# Mutating an antibody Fv against a Ruegeria SPW repeat

The surface that this antibody Fv covers on its target, an SPW repeat protein from Ruegeria, is built from two stretches of helix and loop. Together they present hydrophobic side chains, a few charges, and exposed backbone available for hydrogen bonding. Every structure and binding verdict here comes from a computed interface, not from measurement.

Target sequence: MRKPIPPRKWLLAAMGIWLVLSPFLLFREETLLQGMAESEALVFMAAGFGALVMAGAGDRSHLLARVAPVSALGASLIAAPATLSFTGHIVATANAWLSGSALIALAVWEVKASRRLRAIS

Starting Fv: VH: QVQLVQSGAEVKKPGASVKVSCKASGYTFFLYAIHWVRQAPGQGLEWMGYIGTFFGLTSYHQNFKDRVTMTRDTSISTAYMELSRLRSDDTAVYYCARNKGHSTGGGAFAIWGQGTTVTVSS VL: DIVMSQSPSSLSASVGDRVTITCKSSQSLYDSSYGRNLLAWYQQKPGKSPKLLIYWASTLESGVPDRFSGSGSGTDFTLTISSLQPEDFATYYCQQSRGPPTFGQGTKLEIK

This is the structural model for those sequences.
């Protein structure tokens, strides 16, 4: 029988969609058209695509294989403003930190959900 | 180091076209747009437009949009600006420029090419 | 287009003088996404490419001497050179990037 999709996978997919769309929703059109935020836009779209790929992956892997990539993506987004020198772009920095933190929170939730299942079984 | 190296000087007749190249080195080319700015002899700086290097999207100033074409080739980290239907008042030094950092500086141009002199005379 | 007006168009000064160049924009240059005024100052010597001096109205570019300073906000901006050196004789431009980039007409700084 078909298994229900966990809420965490739905949230990961929603985060992926947000990240892909976020440059177009958060950045001024003039900023994008002048090329001033092109690198930020590429980072968010790449991270969003990565999150979508992770959300679409099957449930065949053990806990570490499910959690490590999501945690790494979250950490990468948190580091991105400093690493790619866009801390001066307040809106992009806030998006990177909030989205990265949300991804880490999803990874923590996955660990906690798996520990509850082990404790029952 | 980060640098932009432009093609050599050109002499053209009115009505012709010129294509100036701008080769980038020392940084990841597709992360930054390339802007084009010109300066007529004894005059100030005039922004012409930009090309986003990843998707190839362009934005041209109104004064040039029917005559200018900006392109790039990411495989050789090079941007191009082609100006058609040249007139004598298109005689100028043409610069390519890149923003400071990714988006830091809010459109300030920290990296400039050496300039390409285009002379239009009959 | 946002119009940038510089004054004066030219000025003469001696080594050691304090020099002030002003730049006015037709619209506010403040951008809330950056928390900054998107105004830059450039120095250009004959036959050379422009050199960035100041960005975000008041932030000094790396490697630029601290005798250069920028101030102002909104529509009124000032470049100050606190003690002119022989190498400072050049043309200076302001540039906005709140919209499609536009430059001031330039201020030529000459000896004496």
């Amino acid at each position: 029988m078909r298994k229900p999709i966990p809420p965490r996978k739905w949230l990961l997919a929603a985060m992926g969609i947000w990240l892909v769309l976020s440059p177009f929703l958060l950045f001024r059109e003039e900023t994008l058209l002048q090329g001033m935020a092109e690198s930020e836009a590429l980072v968010f779209m790449a991270a969003g695509f990565g999150a979508l790929v992770m959300a679409g992956a099957g449930d065949r892997s053990h806990l570490l294989a499910r959690v490590a990539p999501v945690s790494a993506l979250g950490a990468s987004l948190i580091a991105a403003p400093a690493t790619l020198s866009f801390t001066g772009h307040i809106v992009a920095t806030a998006n990177a930190w909030l989205s990265g933190s949300a991804l880490i929170a999803l990874a923590v939730w996955e660990v906690k959900a798996s520990r509850r299942l082990r404790a029952i079984s | 180091q980060v640098q932009l190296v432009q093609s050599g000087a050109e002499v053209k007749k009115p009505g012709a076209s010129v294509k100036v190249s701008c080769k980038a080195s020392g940084y990841t080319f597709f992360l930054y747009a390339i802007h084009w700015v010109r300066q007529a002899p004894g005059q100030g700086l005039e922004w012409m437009g930009y090309i986003g290097t990843f998707f190839g999207l362009t934005s041209y100033h109104q004064n040039f949009k029917d005559r200018v074409t900006m392109t790039r080739d990411t495989s050789i980290s090079t941007a191009y600006m082609e100006l058609s239907r040249l007139r004598s008042d298109d005689t100028a030094v043409y610069y390519c420029a890149r923003n400071k950092g990714h988006s830091t500086g809010g459109g300030a141009f920290a990296i400039w090419g050496q300039g390409t002199t285009v002379t239009v005379s009959s | 287009d946002i119009v940038m007006s510089q004054s004066p168009s030219s000025l003469s000064a001696s080594v050691g003088d304090r020099v002030t160049i002003t730049c006015k924009s037709s619209q506010s240059l403040y951008d809330s996404s950056y928390g900054r005024n998107l105004l830059a100052w450039y120095q250009q010597k004959p036959g050379k490419s422009p050199k960035l001096l100041i960005y975000w109205a008041s932030t000094l570019e790396s490697g630029v001497p601290d005798r250069f300073s920028g101030s102002g906000s909104g529509t009124d901006f000032t470049l100050t050179i606190s003690s002119l050196q022989p190498e400072d004789f050049a043309t200076y431009y302001c540039q906005q990037s709140r919209g499609p980039p536009t430059f001031g007409q330039g201020t030529k700084l000459e000896i004496k």

Antibody residues are marked VH or VL and numbered sequentially along each chain; unmarked residues belong to the target. At the start, VH covers L32 through M45 and reaches L84, while VL meets R28, Q34 and G88 through V91. Each variant is made from the parent, the best design so far, and replaces it only by coming out ahead.

## VH Y50Q/T104G

VH Y50Q/T104G is predicted to stabilize the complex and becomes the parent. In CDR-H2, the tyrosine lies against L33, Q34 and G35 and hydrogen-bonds to the backbone of L32 through Q34. The slimmer glutamine keeps the L33 bond and Q34 contact, while the CDR-H3 glycine gives up glancing contacts with S85, F86 and G88.

Hydrogen bonds form from VH A33 to E38 and VH S59 to L33, while those from VH H102 to L84 and VL G99 to Q34 disappear. The loops may settle better, but neither mutation can be credited alone.

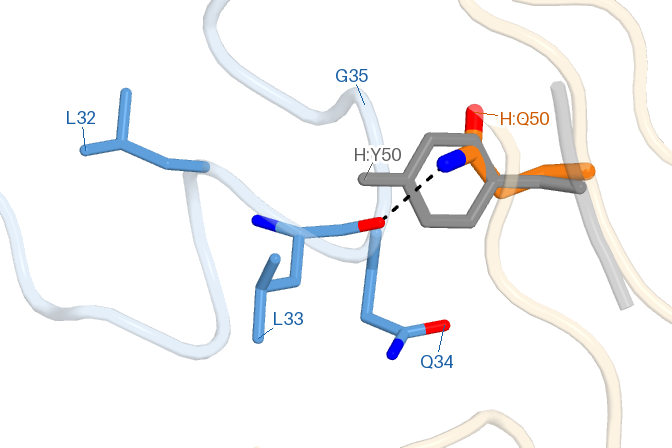
VH Y50Q, with the old side chain gray, the new one orange, and target L32, L33, Q34 and G35 blue. Each close-up shows one of several predicted models, with close polar atoms joined by dashes; only those that persist from model to model count as bonds in the text.

## VH F54N and VL R98Y

VH F54N with VL R98Y is predicted to be neutral, so the parent stays. The asparagine trades hydrophobic contact with L42 for added hydrogen bonding to E38. In CDR-L3, tyrosine removes a positive charge beside R28 while keeping the packing and backbone bond there. Relieving that apparent repulsion brings no net gain in this pairing.

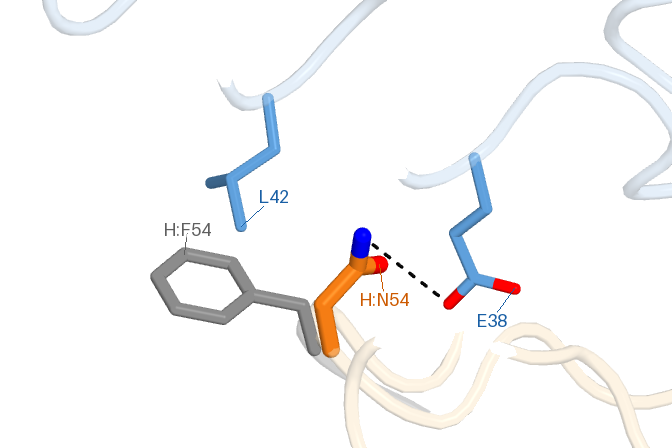
VH F54N beside target E38 and L42.

## VH F30G/G52A

VH F30G/G52A comes out level with the parent in the prediction and is set aside. Before and after, VH position 30 only grazes E38 and L42, and VH position 52 only grazes E38. Such loose contacts probably leave little at stake.

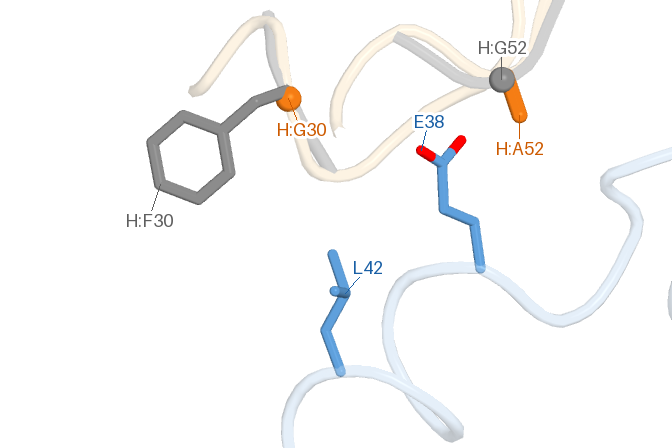
VH F30G/G52A with target E38 and L42.

## VH Q50Y and VL S33G

Combining VH Q50Y with VL S33G is predicted to be tolerated, without displacing the parent. The restored tyrosine again spreads over L33 through G35, but the VH A33 and VH S59 hydrogen bonds go. In CDR-L1, glycine loses packing against V91 yet keeps the backbone pairing with I90 and V91, which needs no side chain. Either residue appears workable at VH position 50.

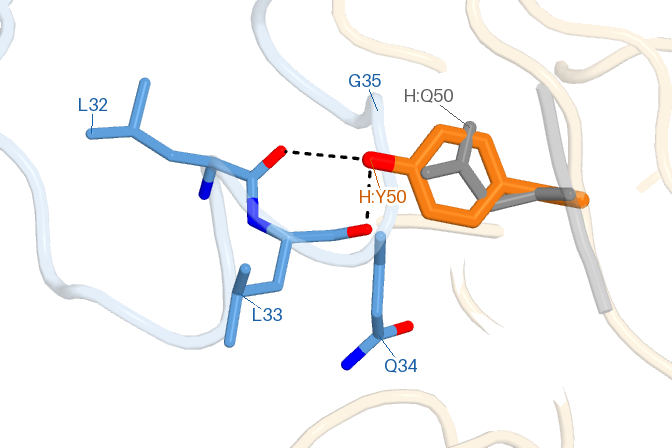
VH Q50Y against target L32 through G35.

## VH F55W and VL S33Y

VH F55W together with VL S33Y is predicted to destabilize the complex severely. Tryptophan retains the M45 contact and adds E38. Tyrosine gives up the serine's backbone pairing with I90 and V91, bonding instead to R28 and H89. The Fv shifts, and VH A33, VH H35 and VH S59 lose hydrogen bonds. Added bulk at one or both sites may push the antibody out of register.

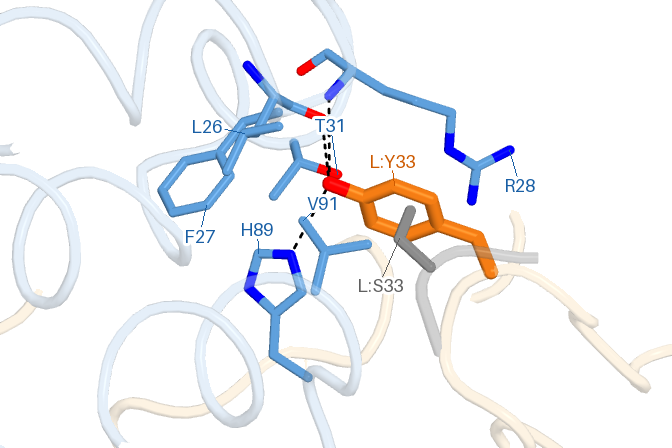
VL S33Y among target R28, T31, H89 and V91.

## VH T53S

The prediction for VH T53S is neutral, and threonine stays. Both residues bond to E38 through their own backbone, which plausibly explains why losing a methyl group matters little. Elsewhere, VH N99 gains a bond to G35 as VH A33 loses its bond to E38.

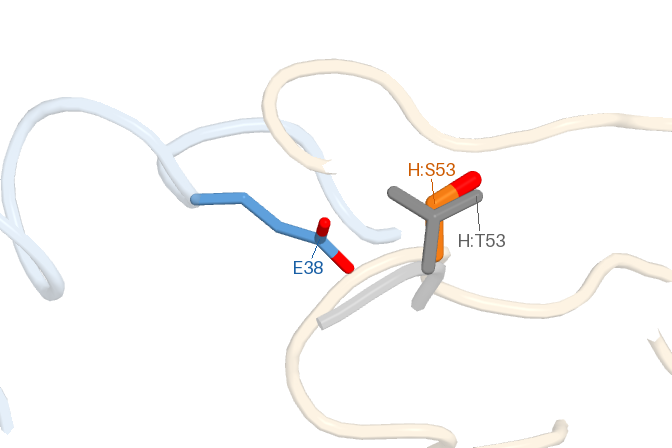
VH T53S next to target E38.

## VH F30W/L31F

VH F30W/L31F is computed to be neither favorable nor unfavorable and is not kept. In CDR-H1, tryptophan remains at the fringe of E38 and L42. Phenylalanine preserves the leucine's backbone bond and packing with S39 and extends to L42 and L84, though VH A33 loses its E38 bond. Wider hydrophobic contact does not guarantee better predicted binding.

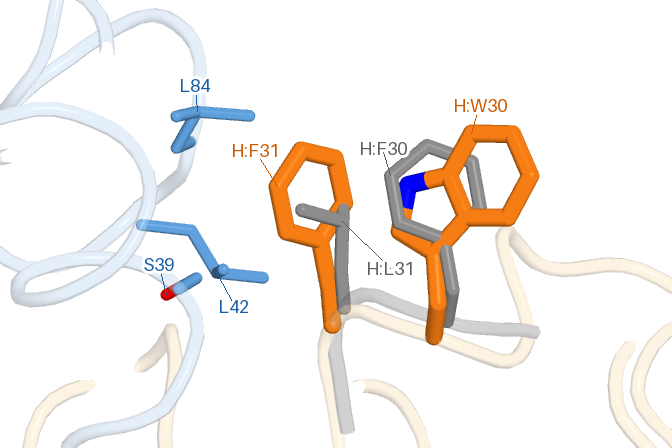
VH F30W/L31F with target S39, L42 and L84.

## VH G101E

VH G101E is predicted to be tolerated, leaving the parent unchanged. This CDR-H3 glycine brushes L84 and S85, and glutamate merely brushes S85, finding no charged partner on the target. The VH A33 and VH S59 hydrogen bonds drop out, so neither seems indispensable.

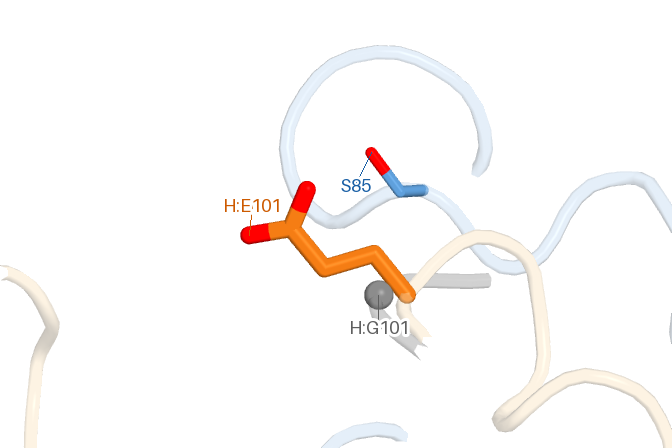
VH G101E near target S85.

## VH N99Y and VL Y34N

The variant carrying VH N99Y and VL Y34N comes out far behind in the prediction. The new CDR-H3 tyrosine turns a faint contact with M36 into packing. In CDR-L1, however, the ring resting on H89 gives way to an asparagine that only skims G88 through I90. Lost aromatic contact is one plausible cause and crowding in CDR-H3 another.

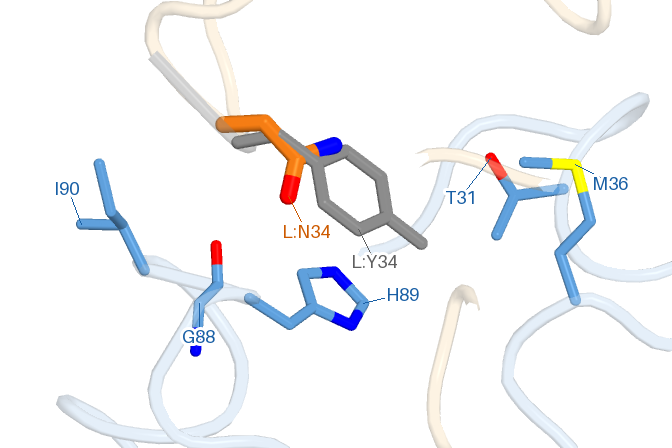
VL Y34N with target G88, H89 and I90.

## VH S59M and VL G99L

VH S59M plus VL G99L is predicted to be highly damaging. In the parent, the serine bonds to the L33 backbone, and the CDR-L3 glycine lightly touches E30 and Q34. Larger hydrophobic residues may not fit, but the variant cannot be placed reliably on the target, so its contacts offer no explanation.

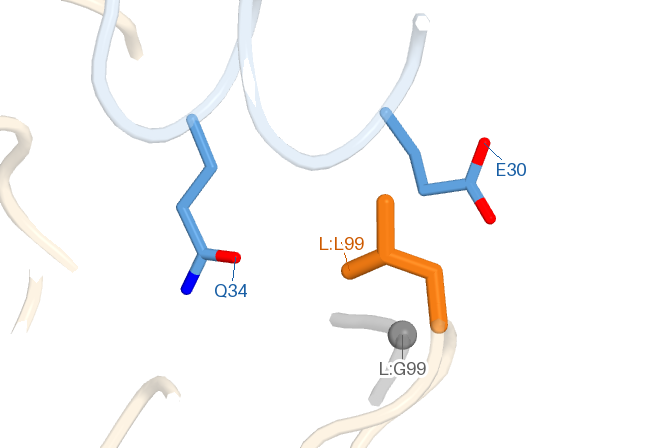
VL G99L with target E30 and Q34.

## VH S59I

On its own, VH S59I is computed to be unfavorable. Isoleucine rests against L33 but lacks the hydroxyl that bonds to its backbone, and VH A33 also loses its E38 bond. Since other variants shed both bonds harmlessly, the branched bulk of isoleucine probably contributes to the cost.

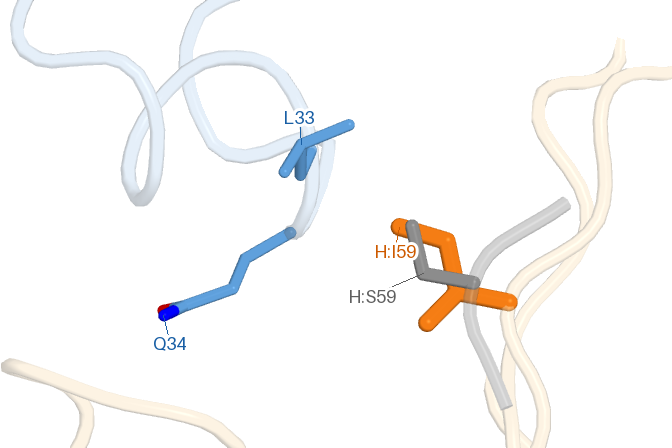
VH S59I beside target L33 and Q34.

## VH G106L

VH G106L is predicted to be deleterious. Leucine, like glycine, scarcely reaches M36, but contacts change around it. VH H102 engages L84, while VH S103 loses its backbone pairing with S85 and VH S59 its bond to L33. Glycine may permit a CDR-H3 shape that leucine disturbs.

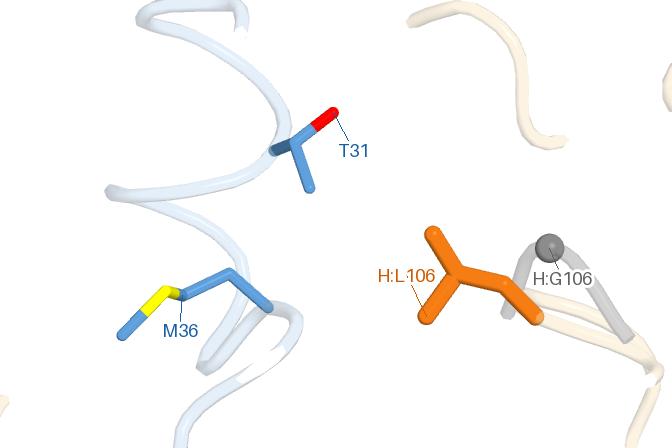
VH G106L near target T31 and M36.

## VH G52Y

VH G52Y is predicted to be advantageous and becomes the parent. Where glycine hardly meets E38, tyrosine packs against L32, G35 and E38 and hydrogen-bonds to the L32 backbone. VH N99 also gains a bond to G35. The gain belongs to this single mutation, whose ring likely fills space that the earlier alanine is too short to reach.

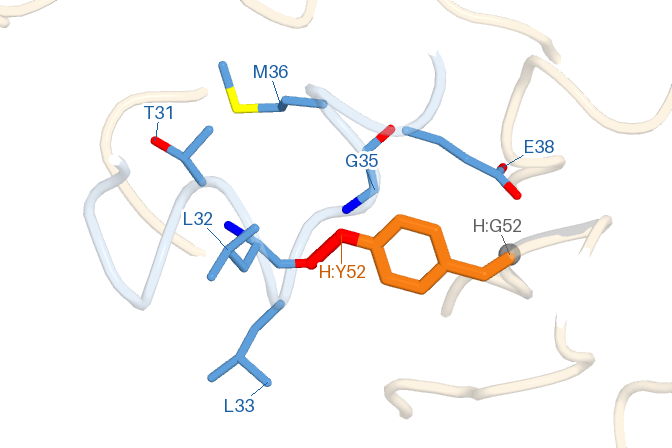
VH G52Y among target L32, G35 and E38.

## VH G104E

VH G104E is computed to be strongly unfavorable. Glycine has no persistent target contact, and glutamate only grazes S85, while VH H102 picks up contacts with M36 and A37. Direct contacts do not explain so large a penalty. A need for glycine's flexibility or small size would fit both this result and the earlier variant containing VH T104G.

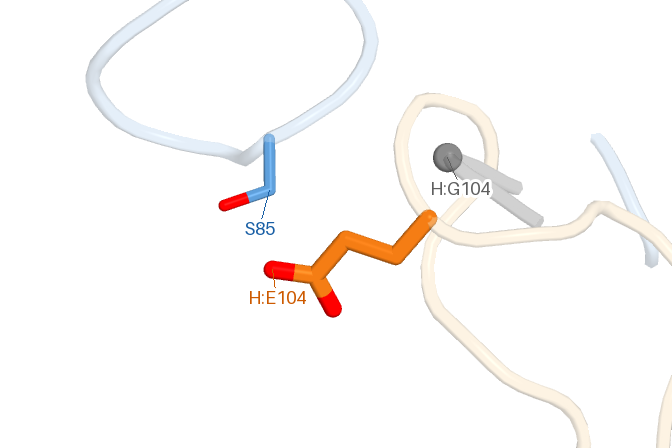
VH G104E near target S85.

## VH T28I/A33P

VH T28I/A33P comes out behind in the prediction. Neither residue at VH position 28 engages the target. Proline keeps the alanine's contact with G35 and packs against E38, but has no backbone NH to donate to it. The bonds from VH L31 to S39 and VH N99 to G35 also vanish, perhaps reflecting a disturbed CDR-H1.

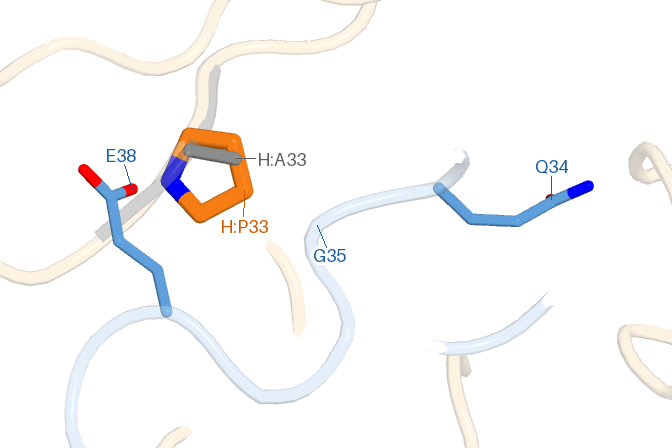
VH A33P beside target Q34, G35 and E38.

## VH L31I/Y52L

VH L31I/Y52L is predicted to be neutral, and the parent stands. Isoleucine keeps the packing on S39 without the backbone bond. Leucine replaces the tyrosine's packing and hydrogen bond with light contacts along L32 through G35 and E38. New packing elsewhere, including VH F30 against L42 and VH H35 against Q34, may compensate. Tyrosine is apparently not the only workable large residue here.

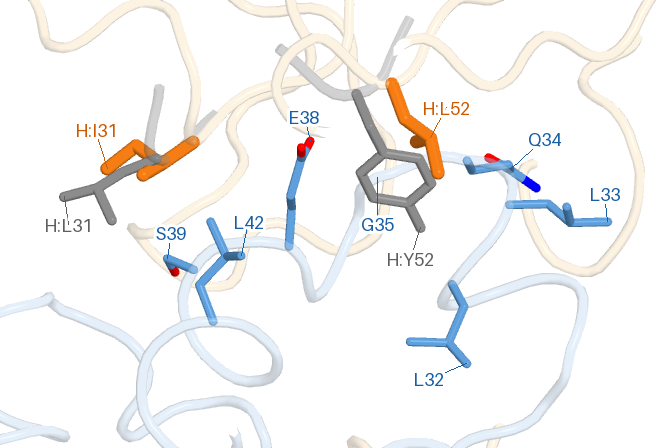
VH L31I/Y52L with target L32 through G35, E38, S39 and L42.

## VH A33P/K100H

VH A33P/K100H is predicted to be beneficial and is carried forward. Proline again exchanges the E38 hydrogen bond for packing, but this time VH L31 keeps its bond to S39. VH H35 gains packing against Q34, and VL P100 against E30. Neither lysine nor histidine at VH position 100 steadily contacts the target, so any effect there is presumably indirect. Proline's two appearances have opposite outcomes, which suggests that its partner matters and leaves its own contribution unresolved.

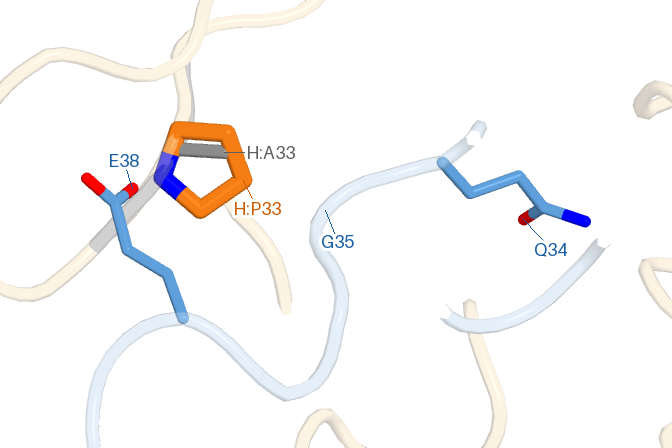
VH A33P with target Q34, G35 and E38.

## VH A33P/Y50Q/G52Y/K100H/T104G

The best design overall carries these five VH mutations and an unchanged VL. It comes out far ahead of the starting Fv in the prediction, with a confidently modelled interface.

Final Fv: VH: QVQLVQSGAEVKKPGASVKVSCKASGYTFFLYPIHWVRQAPGQGLEWMGQIYTFFGLTSYHQNFKDRVTMTRDTSISTAYMELSRLRSDDTAVYYCARNHGHSGGGGAFAIWGQGTTVTVSS VL: DIVMSQSPSSLSASVGDRVTITCKSSQSLYDSSYGRNLLAWYQQKPGKSPKLLIYWASTLESGVPDRFSGSGSGTDFTLTISSLQPEDFATYYCQQSRGPPTFGQGTKLEIK

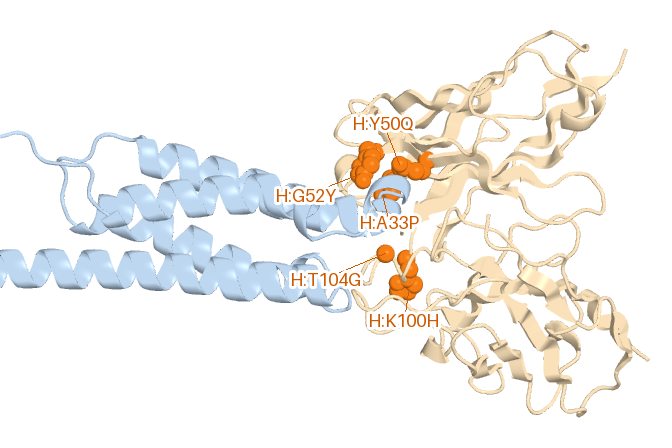
The whole complex, with the target pale blue, the Fv pale orange, and side chains that differ from the start as orange spheres.

## What this target wants from a binder

The predictions favor a binder that hydrogen-bonds to the exposed backbone of L32 through Q34, using side chains such as VH H35, VH Q50, VH Y52 and a small VH S59. The clearest single gain comes from filling VH position 52 with tyrosine. E38 is held by the backbone of VH positions 53 and 54, where side chains have some latitude, while VH F54 and VH F55 give hydrophobic cover to L42 and M45. VH P33 fits against G35 and E38, but is favored only as tested alongside VH H100.

Along S85 through V91, the models favor backbone pairing by VH S103 and a small residue at VL position 33, flanked by aromatic VL Y34 and VL W56. Acidic VL D31 complements R28.

The predictions argue against replacing the glycines at VH positions 104 and 106 with charged or bulky residues, although those glycines hardly touch the target, and against hydrophobic bulk at VH position 59. Paired mutations add less certain warnings against enlarging VH F55, VH N99, VL S33 or VL G99, and against removing the ring of VL Y34.